The target is an archaeal reactive intermediate/imine deaminase.

Target sequence: MARKTIPAGGTLPFSKATIHDSKYVMEISGQVGLNPETGKLEEGIEQQTIRTLENIKQILSEKGWNFNNLIKVRIFLIDMADYSKVNKIYAKHFSGEYPARVALAVKELPLGALIEIDCTAAGDVIKV

Starting nanobody, numbered sequentially along the chain: EVQLVESGGGLVQAGGSLRLSCVASGIDIEDHFIAWYRQPPGNERDWVATIFDKNLQYADSVKGRFTVSRDNAKNTLYLQMNSLEPEDTATYYCWDEESEIWGQGTLVTVSS

The two are predicted to dock like this:
């Protein structure tokens, strides 16, 4: 059982809390929309968000995990005006309950990124 | 311009059913967080249910009795309300998260 949630009781893609008794915890360093093939940031908030989430998905997959293993997500944005667009892209990675989440505006991100996401995941099985 | 128009409200006896509709224009509802809220007489607006993509969320008070669905071709959100109770009496609104636009509301009255 990857996680249990306390729902937020509203419209946005996060839970009030996440509870787990999982055997393993994965702490994922902050990811930006860096394209691993080109070595460059994607252009614009939409493509950077898609790439950031794909980079996280790749990290999770190295141990056979997916977004349903996420228990906490932290979203850092340059501009909160992008929040709704980010939420739409983010929410499509989930088909059930969402992990706990925080989103906030920051002055600057590495490489001049528009978005950075870090997260914590949990699971009972590690695959190679 | 975003517009949301609710319909389907009315008077129904306890235990009955109603289906509400919310027709949207100015947005594609499949790409938005769209929610149902309700405002009981003399009370504040309460969240009822939300749909986005494949994700459906319901308030505890309506789980198992209410079902949200949508028809993307008609750009319409539905709320199927079964096993209605007098406490479900309220004006029902749909709401678009991005634009923060509310519909005009449709009144549901459940009599005992």
């Amino acid at each position: 059982m990857a996680r249990k949630t306390i729902p937020a009781g509203g419209t946005l893609p996060f839970s009030k809390a996440t509870i787990h008794d999982s055997k393993y915890v994965m702490e994922i360093s902050g990811q930006v929309g860096l394209n691993p093939e080109t070595g460059k940031l994607e252009e614009g908030i939409e493509q950077q968000t898609i790439r950031t989430l794909e980079n996280i998905k790749q990290i999770l997959s190295e141990k056979g995990w997916n977004f349903n293993n996420l228990i906490k997500v932290r979203i850092f944005l340059i501009d909160m005006a992008d929040y709704s667009k980010v939420n739409k892209i983010y929410a499509k990675h989930f088909s059930g309950e969402y992990p706990a989440r925080v989103a906030l505006a920051v002055k600057e991100l590495p490489l001049g990124a528009l978005i950075e996401i870090d997260c914590t995941a949990a699971g009972d099985v590690i695959k190679v | 311009e975003v517009q949301l128009v609710e319909s389907g409200g009315g008077l129904v006896q306890a235990g009955g059913s109603l289906r509400l509709s919310c027709v949207a224009s100015g947005i594609d509802i499949e790409d938005h967080f769209i929610a149902w809220y309700r405002q009981p007489p003399g009370n504040e607006r309460d969240w009822v249910a939300t749909i986005f993509d494949k994700n459906l969320q319901y308030a505890d008070s309506v789980k198992g009795r209410f079902t949200v669905s949508r028809d993307n071709a008609k750009n319409t959100l539905y709320l199927q309300m079964n096993s209605l109770e007098p406490e479900d009496t309220a004006t029902y609104y749909c709401w678009d998260e991005e634009s923060e636009i509310w519909g005009q509301g449709t009144l549901v009255t459940v009599s005992s």

Nothing here is measured in a lab: the structures and the effect of every mutation are computed predictions.

Versus the starting binder, a candidate with valine in place of Asn55 and phenylalanine in place of Glu97 is predicted to bind far worse. Asn55, in CDR2, hydrogen-bonds to the target's Tyr98 and the backbone of Phe94 and Gly96, while the binder's Glu97, in CDR3, touches target Leu12 and bonds to Ser84. The candidate cannot be placed reliably. Losing polar groups is a plausible cause, though either mutation could be responsible.

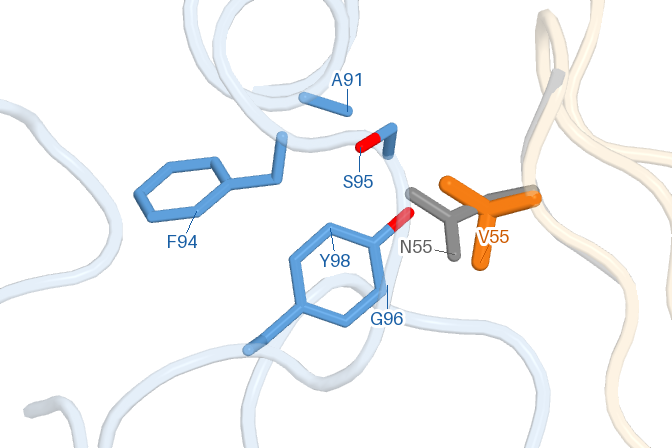
Valine in place of Asn55, overlaid on the parent's pose near target Phe94, Gly96 and Tyr98, with the old side chain gray, the new one orange and target residues blue. Only one of the repeated predictions is pictured each time, with dashes for its possible hydrogen bonds; the text counts only contacts that most of the models share.

With arginine in place of Asn55, the binder is expected to hold the target about as tightly as the parent sequence does. Arginine keeps the hydrogen bonds to target Phe94, Gly96 and Tyr98, which suggests that donating such bonds matters more here than length. Asn55 stays.

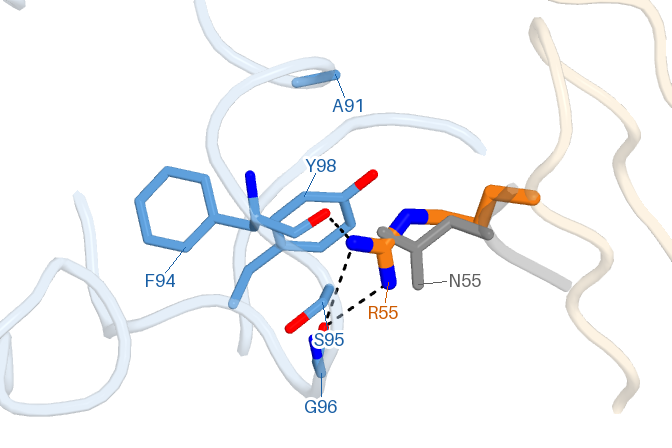
Arginine in place of Asn55, beside target Phe94, Gly96 and Tyr98.

Predicted binding by the candidate with tyrosine in place of both Asp31 and Phe33 trails far behind the parent's. In CDR1, Asp31 bonds through its backbone to target Lys88, and Phe33 nestles among target Thr11, Pro13, Asn87, Lys88 and Ala91. No dependable complex emerges, and the two mutations cannot be judged separately.

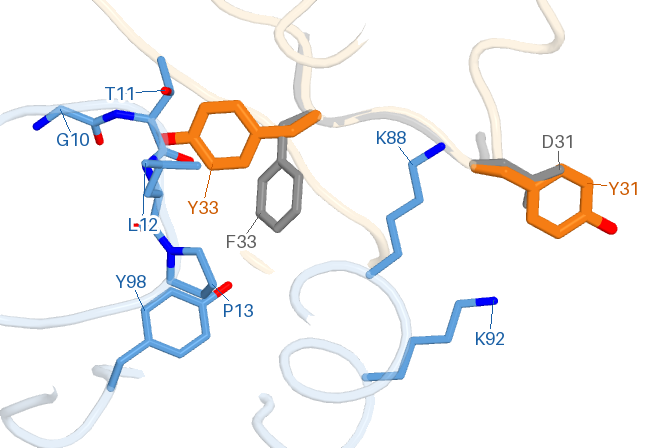
Tyrosine in place of Asp31 and Phe33, overlaid on the parent's pose near target Thr11, Pro13 and Lys88.

With aspartate in place of His32, the binder's modelled hold on the target is essentially unchanged. This CDR1 histidine only grazes target Lys88, whereas aspartate forms a salt bridge with it. Meanwhile binder Asn55 loses its bond to target Phe94 and its contact with Ser95, perhaps offsetting the gain. The mutation is not kept.

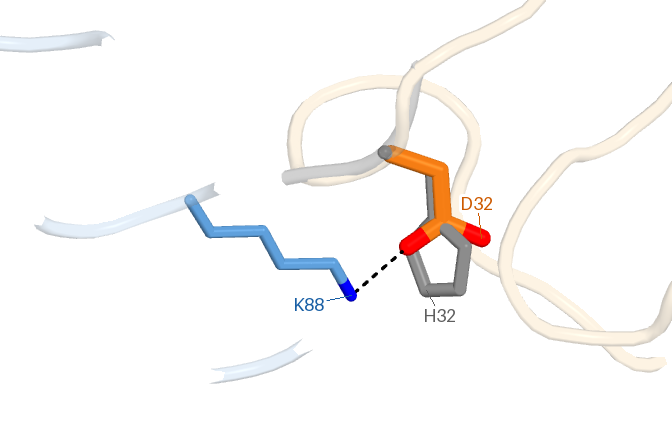
Aspartate in place of His32, beside target Lys88.

With leucine in place of Phe52, predicted affinity sinks far below that of the parent sequence. The CDR2 phenylalanine lies against Lys88, Ala91 and Lys92 on a target helix, and the leucine candidate has no trustworthy bound arrangement. A flat ring probably covers the alanine and the lysines' hydrocarbon stems better than a branched chain can.

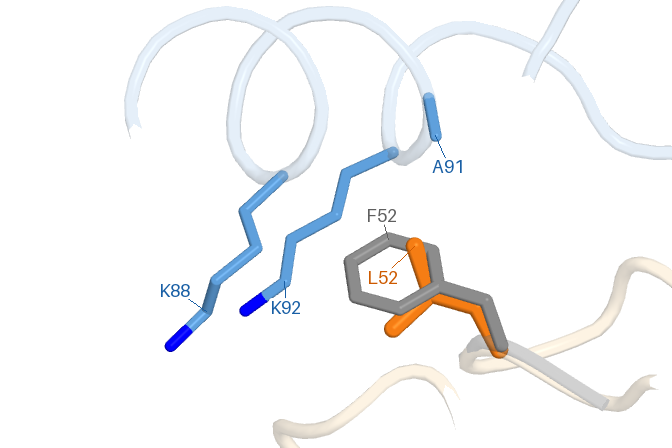
Leucine in place of Phe52, beside target Lys88, Ala91 and Lys92.

As far as predicted binding goes, tryptophan in place of His32 is strongly detrimental. The histidine has only a glancing contact with target Lys88 to lose, yet the binder's placement becomes uncertain. The bulky indole may crowd the interface or distort CDR1.

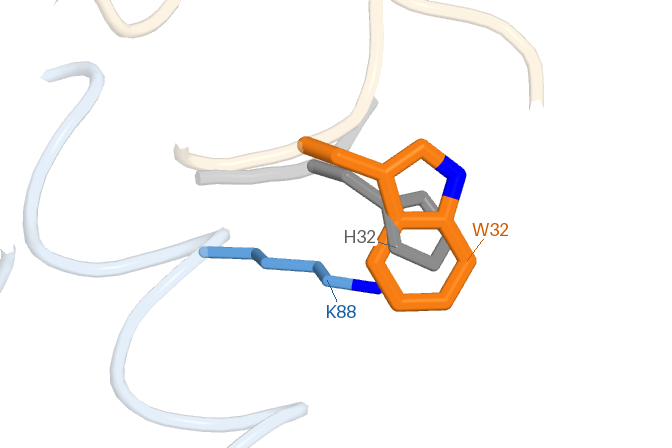
Tryptophan in place of His32, beside target Lys88.

Versus the parent sequence, the candidate with proline in place of Phe52 is predicted to bind far worse. Nothing reliable replaces the ring's contacts with the target helix. As with leucine, the missing aromatic surface is a likely cause, and proline may also strain the CDR2 backbone.

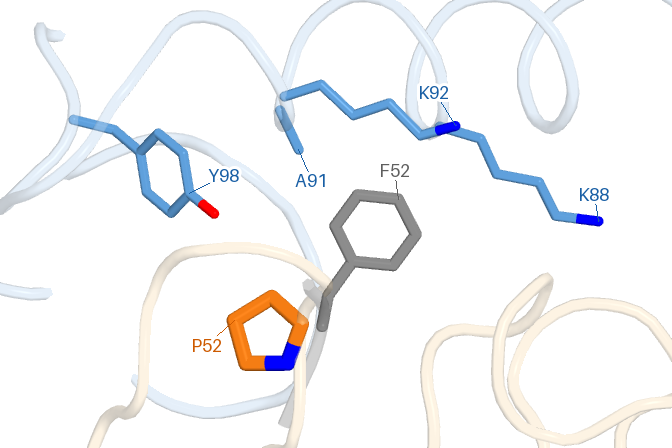
Proline in place of Phe52, near target Lys88, Ala91 and Lys92.

With lysine in place of Glu100, the binder is expected to grip the target more tightly. Neither residue at this CDR3 position touches the target consistently, so direct contacts do not explain the gain. Elsewhere, binder Thr50 gains a hydrogen bond to the backbone of target Gly10, binder Glu97 switches its bond from target Ser84 to Thr11, and binder Trp95 loses contact with that threonine. The charge reversal may let the loop settle differently. This candidate becomes the parent sequence.

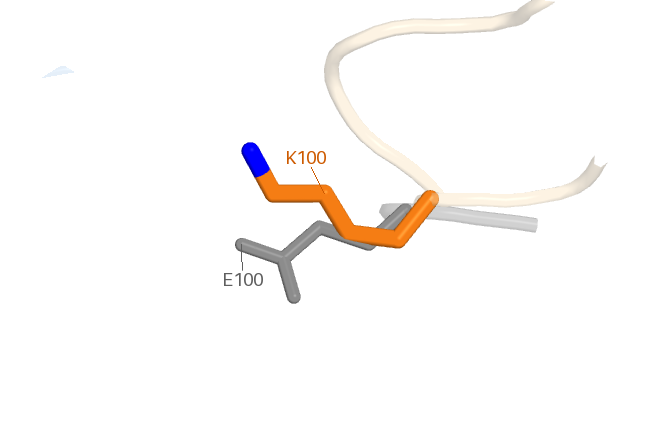
Lysine in place of Glu100, with no target residue near enough to draw.

Computed binding by the candidate with methionine in place of Phe33 and glycine in place of Lys54 trails that of the new parent. Methionine keeps most of the ring's partners and reaches target Thr11, but gives up Ala91. Glycine loses the CDR2 lysine's contact with target Ser95 and its bond to the backbone of Lys92. Either loss could contribute, and neither mutation is kept.

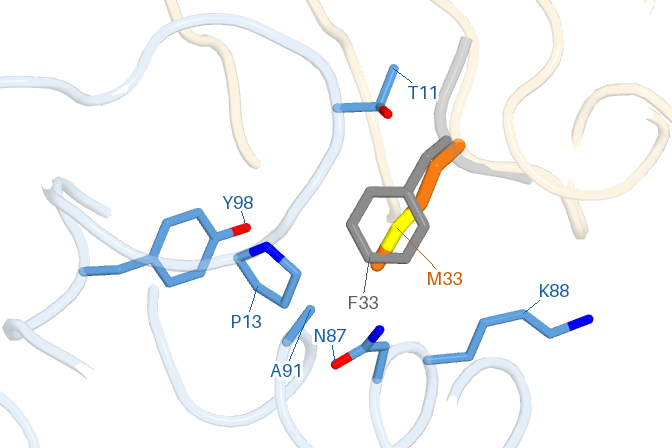
Methionine in place of Phe33, among target Thr11, Pro13, Asn87, Lys88 and Ala91.

With glutamate in place of Asp31 and tyrosine in place of Phe33, the modelled hold loosens sharply. Neither the backbone bond to target Lys88 nor the ring's contacts can be traced with confidence. Both candidates carrying Tyr33 fare badly, hinting that its hydroxyl fits poorly, but each also alters binder position 31.

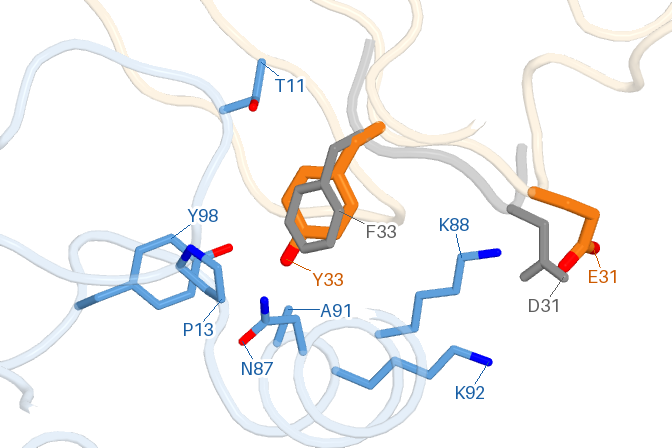
Glutamate in place of Asp31 and tyrosine in place of Phe33, near target Pro13, Asn87, Lys88 and Ala91.

With tyrosine in place of both Asp31 and Glu97, the binder's expected affinity falls far below the parent's. In the parent, Asp31 bonds to target Lys88, while binder Glu97 bonds to target Thr11 and rests against Leu12. Large rings may not fit these sites, but the candidate's placement is too uncertain to tell.

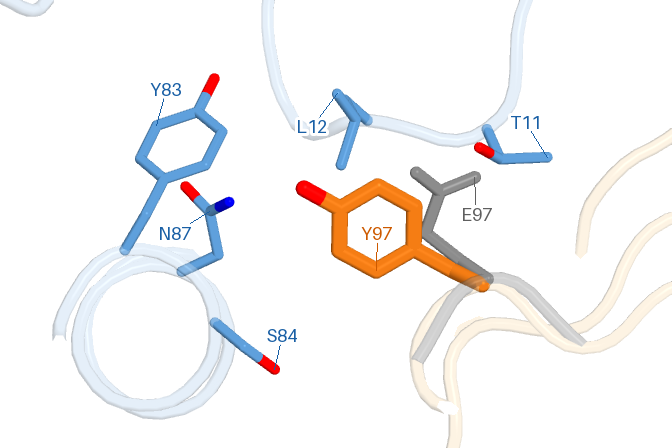
Tyrosine in place of binder Glu97, overlaid on the parent's pose near target Thr11, Leu12 and Ser84.

For predicted binding, leucine in place of Phe33 is highly detrimental. Phenylalanine spans the target's loop residue Pro13 and helix residues Asn87, Lys88 and Ala91, whereas leucine yields no convincing complex. This mutation stands alone, so it suggests that hydrophobicity is not enough and that the ring's shape matters.

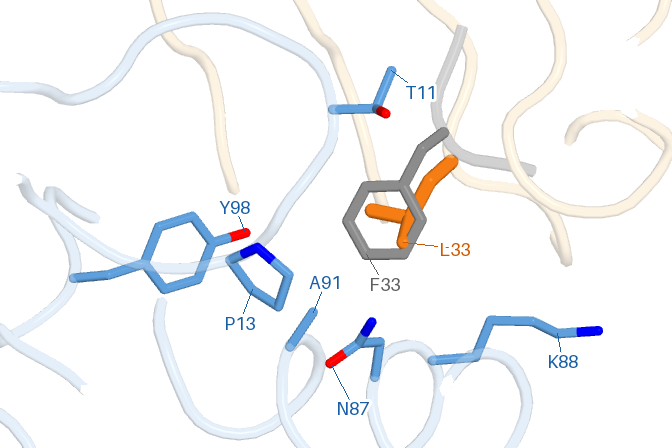
Leucine in place of Phe33, near target Pro13, Asn87, Lys88 and Ala91.

Versus the parent sequence, the candidate with histidine in place of Lys54 and arginine in place of Gln57 is predicted to bind better. In CDR2, Gln57 bonds to the backbone of target Gly96. Arginine instead bonds to the backbone of target Gly10, lies against Tyr98 and forms a salt bridge with the target's Glu97. Histidine gives up the lysine's contacts with target Lys92 and Ser95. Arginine's reach and charge seem suited to these loops, although neither mutation is tested alone. Both are carried forward.

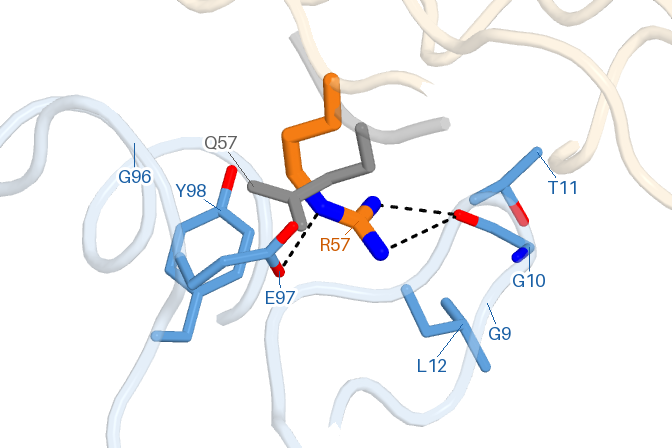
Arginine in place of Gln57, near target Gly10, Gly96, Glu97 and Tyr98.

With asparagine in place of both Phe33 and Thr50, the binder is expected to hold the target more loosely. Both asparagines hydrogen-bond to the backbone of target Thr11, but position 33 loses target Pro13 and the helix, and position 50, in CDR2, loses its bond to target Gly10. Binder Phe52 picks up target Pro13 and Asn87 while releasing Lys92. The new contacts apparently do not repay the losses, and the parent stays.

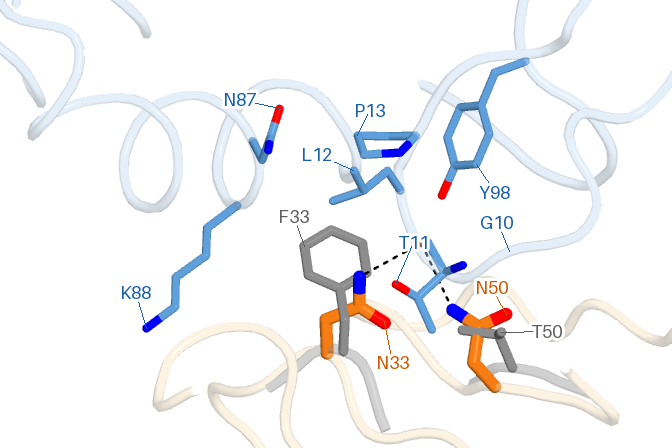
Asparagine in place of Phe33 and Thr50, near target Gly10, Thr11 and Pro13.

Predicted binding by the candidate with isoleucine in place of Thr50 and arginine in place of Glu98 lags far behind the parent's. Isoleucine lacks the hydroxyl with which threonine can bond to target Gly10, and arginine puts a positive charge where the CDR3 glutamate pairs with target Lys88. With no reliable complex to inspect, both remain possible causes.

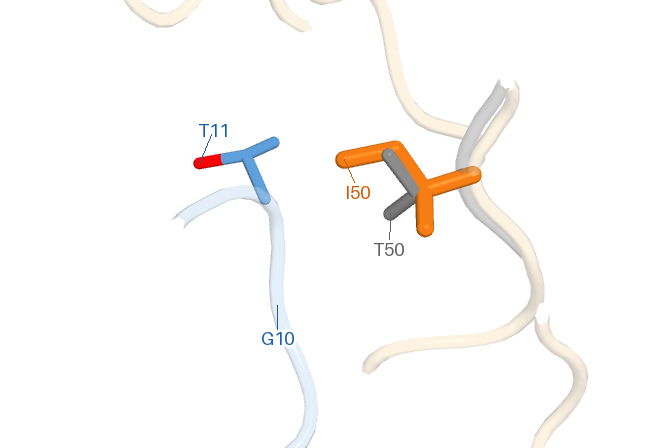
Isoleucine in place of Thr50, overlaid on the parent's pose beside target Gly10 and Thr11.

With tyrosine in place of Phe52, the modelled hold is about the same. Tyrosine preserves the contacts with target Lys88, Ala91 and Lys92 and adds a hydrogen bond to the Lys88 backbone. Set beside leucine and proline, this points to the aromatic ring as the useful feature. Phe52 stays.

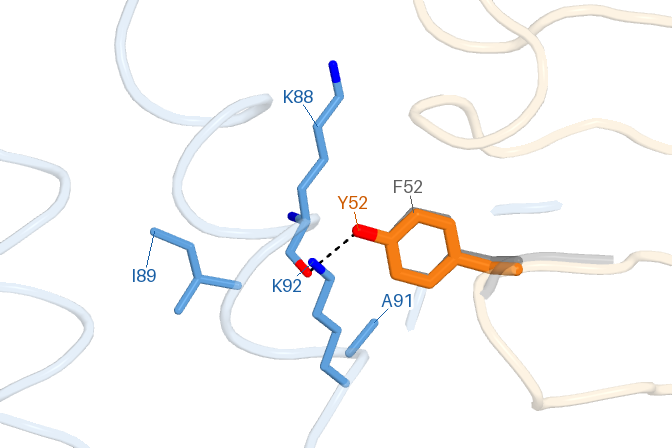
Tyrosine in place of Phe52, beside target Lys88, Ala91 and Lys92.

With aspartate in place of both His32 and Glu98, predicted affinity rises above that of the parent sequence. Asp32 turns a marginal contact with target Lys88 into a salt bridge, while the shorter Asp98 keeps glutamate's bridge to that lysine and adds a hydrogen bond to target Ser84. Asp32 alone is neutral in the starting binder, so the gain may come from Asp98, the pairing or the changed background. Both mutations join the parent sequence.

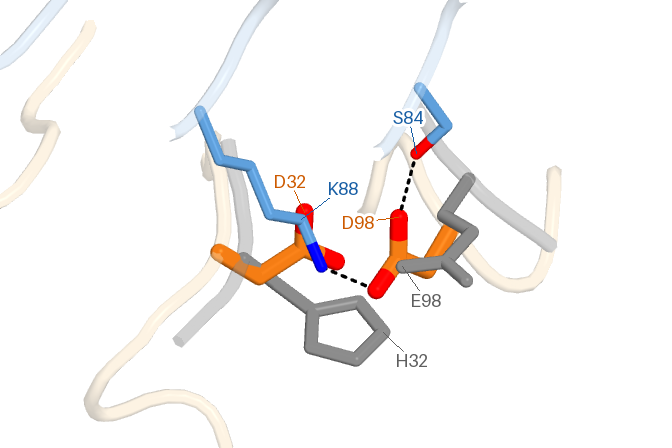
Aspartate in place of His32 and Glu98, beside target Ser84 and Lys88.

As far as computed binding goes, asparagine in place of Asp53 with arginine in place of the binder's Glu97 is severely detrimental. In the parent, Asp53 of CDR2 leans on target Lys92, and binder Glu97 engages target Thr11 and Leu12. The candidate finds no dependable position. Removing two acids near a lysine-bearing helix may be unfavorable, but their effects are not separated.

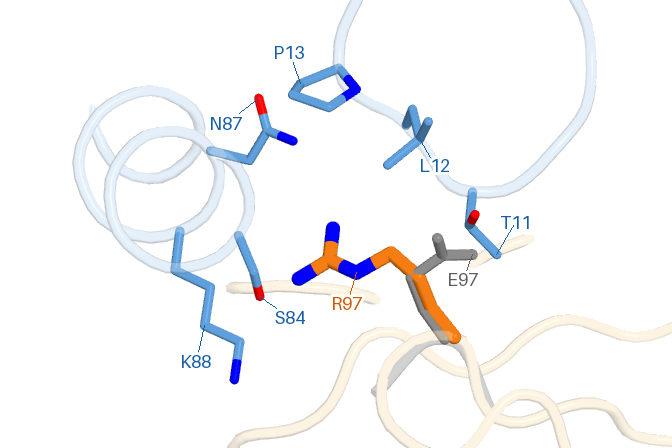
Arginine in place of binder Glu97, overlaid on the parent's pose near target Thr11, Leu12 and Lys88.

Versus the parent sequence, a binder with isoleucine in place of Asn55 and lysine in place of Glu97 is predicted to bind far worse. Isoleucine's side chain cannot reproduce asparagine's bonds to target Gly96 and Tyr98, and lysine reverses the charge beside target Thr11. The bound arrangement is again uncertain, either mutation may be responsible, and neither is kept.

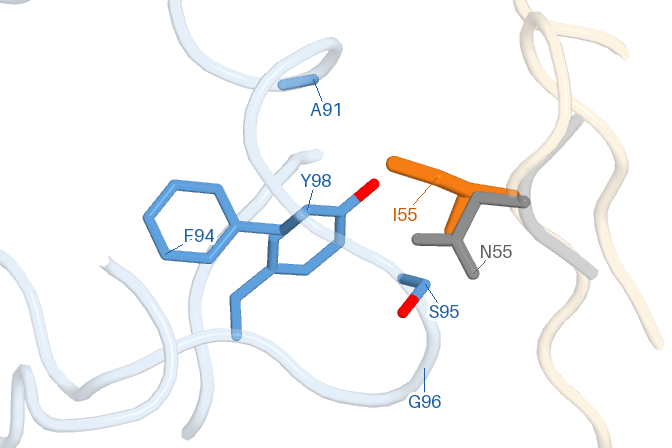
Isoleucine in place of Asn55, overlaid on the parent's pose near target Ser95, Gly96 and Tyr98.

The best design carries Asp32, His54, Arg57, Asp98 and Lys100. Its interface is confidently modelled, and it is predicted to bind far better than the starting nanobody.

Final sequence: EVQLVESGGGLVQAGGSLRLSCVASGIDIEDDFIAWYRQPPGNERDWVATIFDHNLRYADSVKGRFTVSRDNAKNTLYLQMNSLEPEDTATYYCWDEDSKIWGQGTLVTVSS

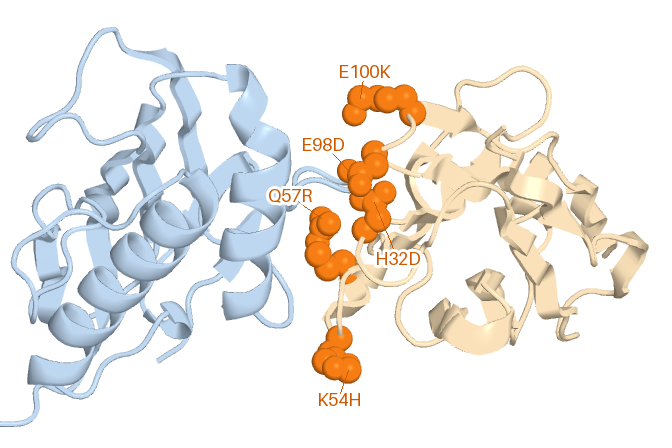
The final complex, with the target pale blue, the binder pale orange and the side chains that differ from the start as orange spheres.

Against this target, the predictions favor an aromatic core: phenylalanine at binder position 33, between the target's Thr11–Pro13 loop and its helix, and phenylalanine or tyrosine at 52, against that helix. Around the core they favor complementary charges, with aspartates at binder positions 32 and 98 meeting target Lys88 and arginine at 57 meeting target Glu97, though these gains come from paired mutations. Hydrogen-bonding side chains complete the binder's interface: threonine at 50, asparagine or arginine at 55, and glutamate at 97. Lysine at 100 appears to help indirectly.

The predictions most clearly disfavor leucine at binder position 33, leucine or proline at 52, and tryptophan at 32. On the weaker evidence of paired mutations, they also argue against other replacements for Phe33, branched hydrophobic residues at 50 or 55, aromatic or positive residues at 97, and a positive charge at 98.